An isoleucine on a short helix, between a cysteine and a glutamate, offers a hydrophobic foothold on our target, a cold shock domain-containing protein from Actinomycetota. The binder is a nanobody, numbered sequentially along its chain rather than by an antibody scheme.

Target: MTERARGEGVFAGSVVSFDAAAGLGEVLRDDGQRFGFHCIEIADGTRAVEPGTPVTFGLLAKLGRYEAARITRA

Starting nanobody: QVQLVESGGGLVQAGGSLRLSCAASGFTVSSNNMYWYRQAPGKEREWVAAIRSTGGATEYADSVKGRFTISRDNAKNTVYLQMNSLKPEDTAVYYCYVELSSQYWGQGTQVTVSA

Modelled complex:
Amino acid sequence: MTERARGEGVFAGSVVSFDAAAGLGEVLRDDGQRFGFHCIEIADGTRAVEPGTPVTFGLLAKLGRYEAARITRA
Amino acid sequence: QVQLVESGGGLVQAGGSLRLSCAASGFTVSSNNMYWYRQAPGKEREWVAAIRSTGGATEYADSVKGRFTISRDNAKNTVYLQMNSLKPEDTAVYYCYVELSSQYWGQGTQVTVSA
Repeated sequence: MTERARGEGVFAGSVVSFDAAAGLGEVLRDDGQRFGFHCIEIADGTRAVEPGTPVTFGLLAKLGRYEAARITRA
Repeated sequence: QVQLVESGGGLVQAGGSLRLSCAASGFTVSSNNMYWYRQAPGKEREWVAAIRSTGGATEYADSVKGRFTISRDNAKNTVYLQMNSLKPEDTAVYYCYVELSSQYWGQGTQVTVSA
């Protein structure tokens, strides 16, 4: 069974940075990997999040890297 | 070579409308999230609107929601920003943006809204 291996997984981490004007930030997954995100991926529609906030998120494939998507406050 | 060229800016009275265009080359608009940003004098660049690659869903900053509409024409590889009910605080240079292997910005188009 590989349902989470296709990028459908939900991961846990925290927000490490967020630039409110540009709407760009970074999450740190619990395994130590970092992923960038755009504010449109903040699921509650607030488009803002404080650094330090615990989150769950999925991954969205980009050329040569992944970005965080569907970011939900834990 | 990735290139984004904005056009359609100008001077308009408050309450008026403008349509901005972003002609893209070197990549396919429909395959990427596309964004509009703006920067007013003395302020940080801020996000304005997005159109998602999948499904074409649109998102807007609260300050422009209901007044601005982002769209695309995939055959022309072009993104648009229809700006209605313009206010003096909408005065800014407007930039088209895409993130591919790196961040790509257009040169911008000036929008000036007079009272």

That isoleucine is the target's I40, and the nanobody initially surrounds it with Y35, W47, A50, R52 and E59. Each round tests one nanobody mutation against the incumbent, the best design so far. All structures and outcomes here come from computational modelling of the interface, not from measurement.

Round 1 tests R52F in CDR2. The arginine lies against the target's I40, hydrogen bonds to its backbone and forms a salt bridge with E41. The mutation is predicted to weaken binding greatly. No reliable pose emerges, probably because phenylalanine can supply hydrophobic contact but neither polar interaction.

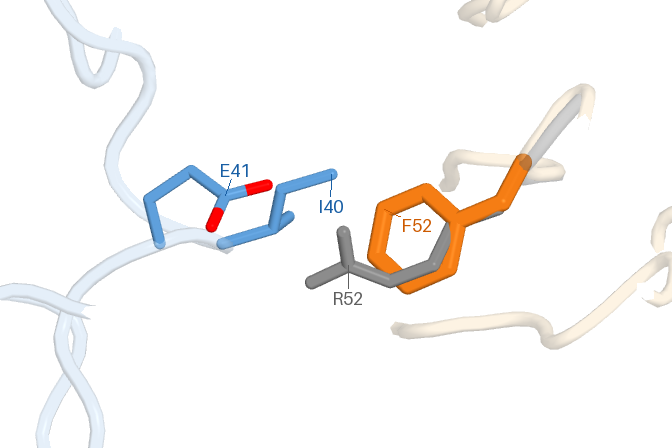
R52F overlaid on the earlier pose, with the old side chain gray, the new one orange and target residues I40 and E41 blue. The close-ups each come from a single predicted structure, whose polar contacts are dashed; the text follows the consensus of the predictions, so the two can differ.

In round 2, Y35L replaces a CDR1 tyrosine resting on the target's H38 and I40. The variant underperforms badly in silico and cannot be placed with confidence. Leucine is hydrophobic, but may lack the reach and flat face to cover both residues.

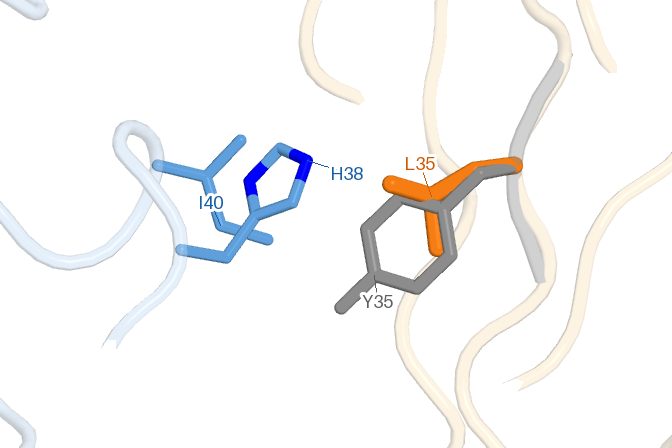
Y35L overlaid on the earlier pose, beside target H38 and I40.

Round 3 reverses a charge in CDR3 with E99R. The glutamate pairs with the target's R65 but also sits near its E67. This mutation is predicted to be beneficial. The arginine lies against E67 and forms a salt bridge with it, while now facing like charge at R65. One attraction and one repulsion are thus exchanged for others, and the added packing may tip the balance. E99R enters the incumbent.

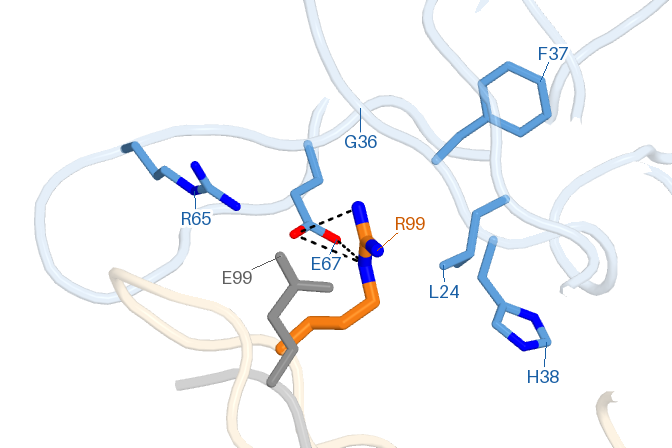
E99R among target L24, G36, F37, H38, R65 and E67.

Round 4 tries Y35D, putting an acid where the ring meets the target's H38 and I40. It is expected to reduce affinity sharply. The pose is uncertain, plausibly because aspartate is short and costly to strip of water beside an isoleucine.

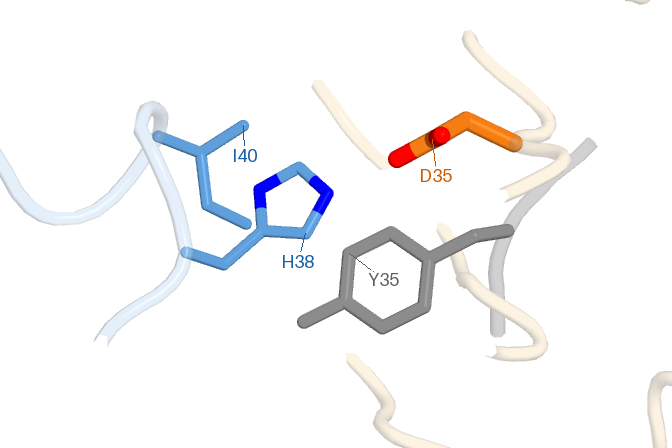
Y35D beside target H38 and I40.

Round 5 gives the same tyrosine, still against the target's H38 and I40, a long basic replacement, Y35R. This variant is expected to be a much weaker binder. With no dependable pose to inspect, we can only infer that length does not substitute for a ring.

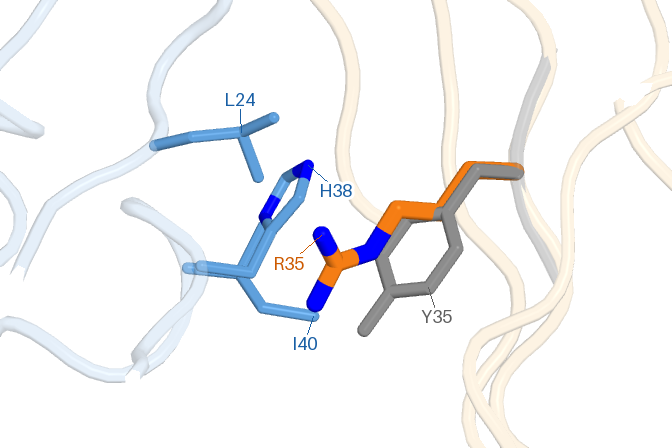
Y35R overlaid on the earlier pose, near target L24, H38 and I40.

In round 6, A50Q enlarges a CDR2 alanine that touches the target's I40. The mutation is predicted to be strongly deleterious, and the model finds no convincing arrangement. The space around I40 probably has little room for a longer, polar side chain.

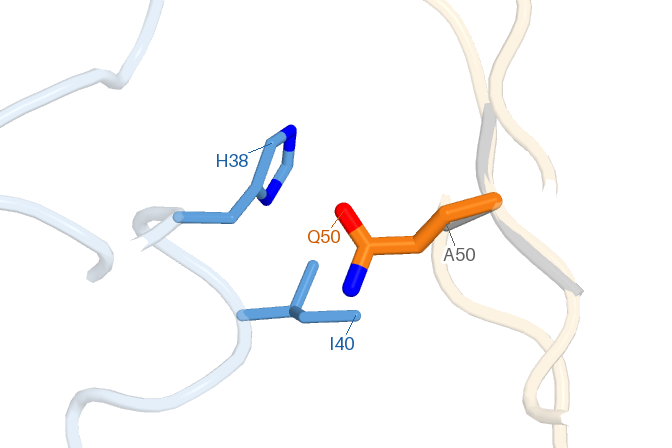
A50Q overlaid on the earlier pose, next to target H38 and I40.

Round 7 makes L100P in CDR3, where leucine only grazes the target's K62, L63 and R65. The variant outperforms the incumbent in silico. Proline settles against those residues and E67. Elsewhere, the nanobody's F27 and V98 reach target L63, and its S31 backbone hydrogen bonds to K62. Proline restricts backbone rotation, so it may hold the loop in a better-fitting shape. L100P is carried forward with E99R.

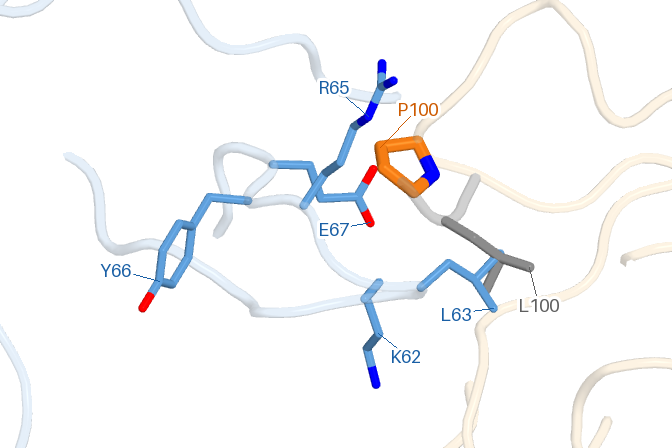
L100P, with the old binder overlaid on the new pose, near target K62, L63, R65, Y66 and E67.

Round 8 tests F27I in CDR1, whose phenylalanine now contacts the target's L63. A large loss of affinity is predicted. Isoleucine makes no lasting target contact, and the nanobody loses its S31 bond to K62, V98 contact with L63 and P100 contact with E67. New backbone bonds from R99 and P100 to target R65, and S101 touching L63, do not compensate. The ring may help position the surrounding loops.

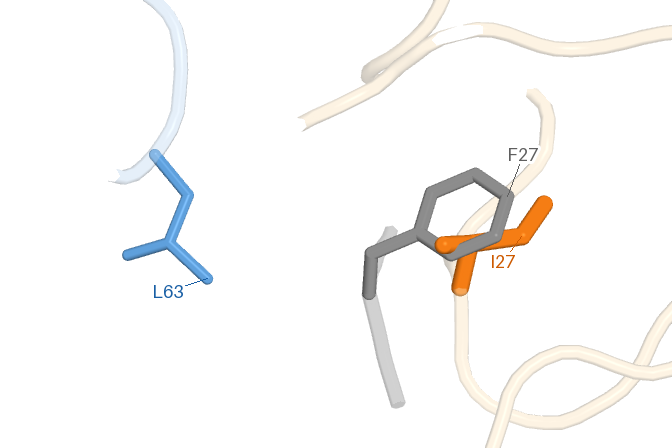
F27I near target L63.

In round 9, R52I replaces the arginine that engages the target's I40 and E41. The variant is expected to be a far weaker binder, and its placement is unresolved. As with phenylalanine, a purely hydrophobic group apparently cannot replace the hydrogen bond and salt bridge.

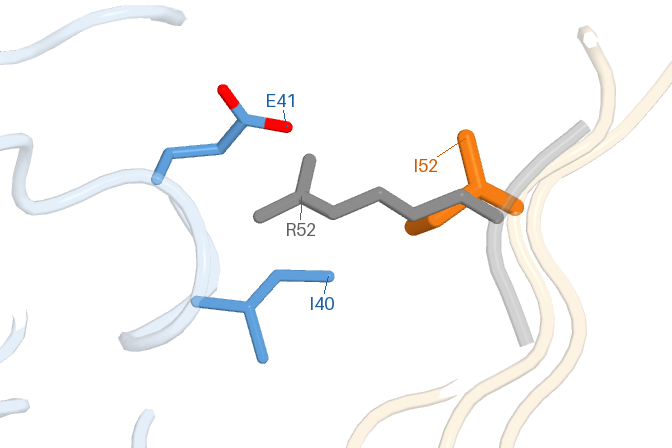
R52I beside target I40 and E41.

Round 10 brings R99F. In the incumbent, this arginine lies along the target's F37, H38 and E67, with a salt bridge to E67. The mutation is predicted to strengthen binding. Phenylalanine rests instead on target K62 and L63. The nanobody's N32 and N33 gain hydrogen bonds to K62 and E41 respectively, and S101 meets E67, while F27 and V98 leave L63. A ring against leucine and the hydrocarbon stem of lysine, together with these new bonds, seems to outweigh the salt bridge. The incumbent now carries F99 and P100.

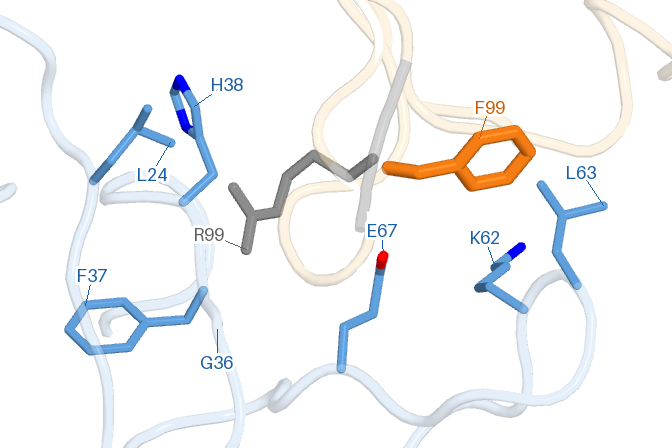
R99F among target L24, G36, F37, H38, K62, L63 and E67.

Round 11 shortens a CDR1 side chain with N33S, at the asparagine bonded to the target's E41. In silico, the variant underperforms by a wide margin. Serine merely brushes target K62. The nanobody's N32 bond to K62 and S101 contact with E67 vanish, although F27 returns to L63. Serine is probably too short to reach E41.

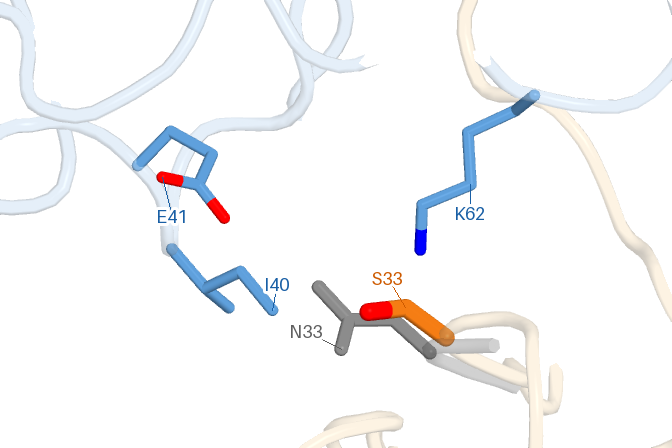
N33S near target I40, E41 and K62.

Round 12 tries Y35V at the tyrosine covering the target's H38 and I40. It is predicted to weaken binding severely, leaving no trustworthy pose. Leucine, aspartate, arginine and valine differ in size and charge, but all lack an aromatic ring, suggesting that tyrosine's shape matters here.

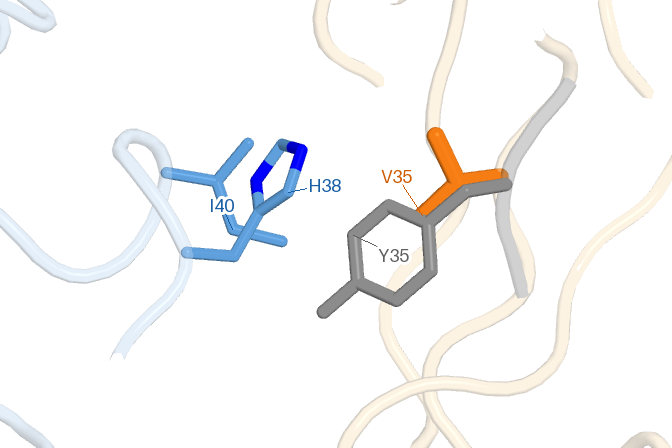
Y35V beside target H38 and I40.

In round 13, F99L replaces the ring lying on the target's K62 and L63. The mutation is expected to reduce affinity substantially. Leucine only skims K62, L63 and E67. The nanobody's N32 and N33 lose their hydrogen bonds, and Y35 leaves target I40. It gains F27 and N32 contacts with L63 and an S53 bond to K62, but these fall short. Hydrophobicity alone appears insufficient at position 99.

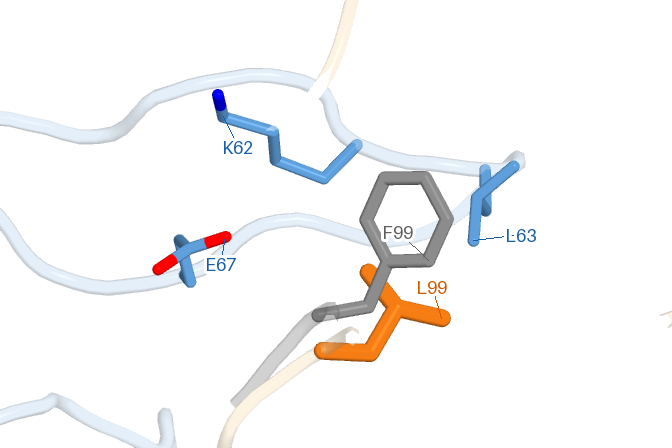
F99L near target K62, L63 and E67.

Round 14 adds a hydroxyl to that same ring on the target's K62 and L63, giving F99Y. This is predicted to be highly deleterious. Tyrosine contacts target E67 instead, and the nanobody loses its N32 bond to K62 and S101 contact with E67. The hydroxyl may redirect the ring, so being aromatic does not seem sufficient either.

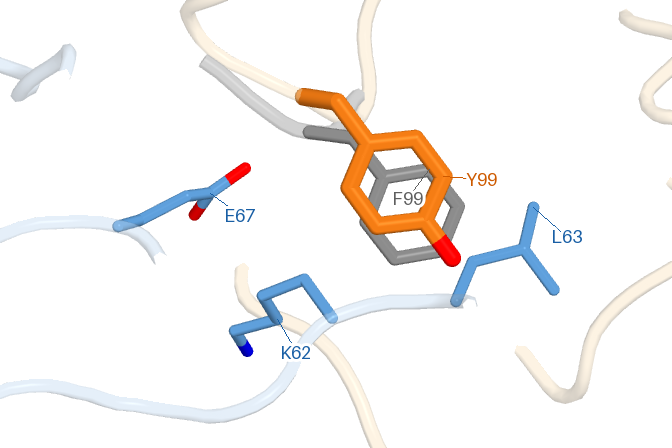
F99Y near target K62, L63 and E67.

Round 15 tests N32Q, lengthening the CDR1 asparagine that hydrogen bonds to the target's K62. The variant is expected to be a much weaker binder. Glutamine lies against target L63 instead, and the nanobody's Y97 loses contact with L24. The extra methylene probably moves the amide out of bonding position.

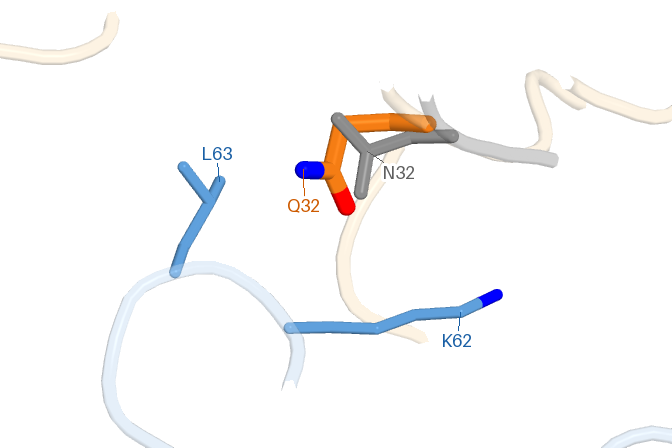
N32Q near target K62 and L63.

Round 16 makes Q103D in CDR3, where glutamine has only a glancing contact with the target's L24. The variant underperforms the incumbent in silico. Aspartate has no persistent target contact, and the nanobody loses its N32 bond to K62, Y35 contact with I40 and S101 contact with E67. The local contacts do not explain these wider changes.

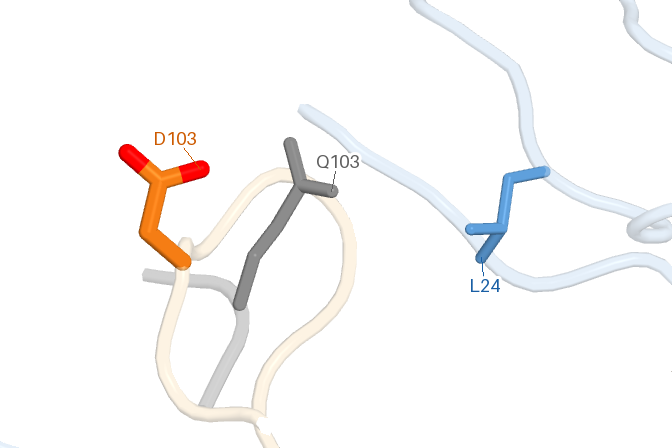
Q103D near target L24.

The best design overall is the incumbent from round 10, differing from the start by E99F and L100P. It has a confidently modelled interface and is expected to be a far stronger binder than the starting nanobody.

Final nanobody: QVQLVESGGGLVQAGGSLRLSCAASGFTVSSNNMYWYRQAPGKEREWVAAIRSTGGATEYADSVKGRFTISRDNAKNTVYLQMNSLKPEDTAVYYCYVFPSSQYWGQGTQVTVSA

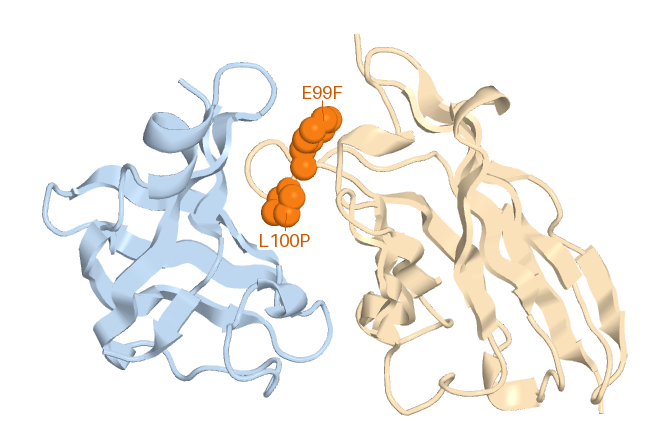
The final complex, with the target pale blue, the nanobody pale orange and the side chains that differ from the start as orange spheres.

What does this target want from a binder? Around its H38, I40 and E41, the predictions favor tyrosine at nanobody position 35, a small alanine at 50, arginine at 52 for both the I40 backbone and E41, and asparagine at 33 to reach E41. The nanobody's Y37 and W47 engage target A21, A22 and H38, and its E59 pairs with R47, though these positions remain untested.

Along the target's stretch from K62 to E67, the predictions favor phenylalanine at nanobody position 99 against K62 and L63, asparagine at 32 bonding to K62, and proline at 100, which ends up against F37 and E67. They also favor keeping the nanobody's F27 and Q103, despite little direct contact in the final model.

The predictions argue against removing the ring at 35, crowding position 50, making 52 purely hydrophobic or putting aspartate at 103. Even conservative mutations at 32, 33 and 99 are disfavored, which suggests that this surface rewards exact length and shape as much as the general class of side chain.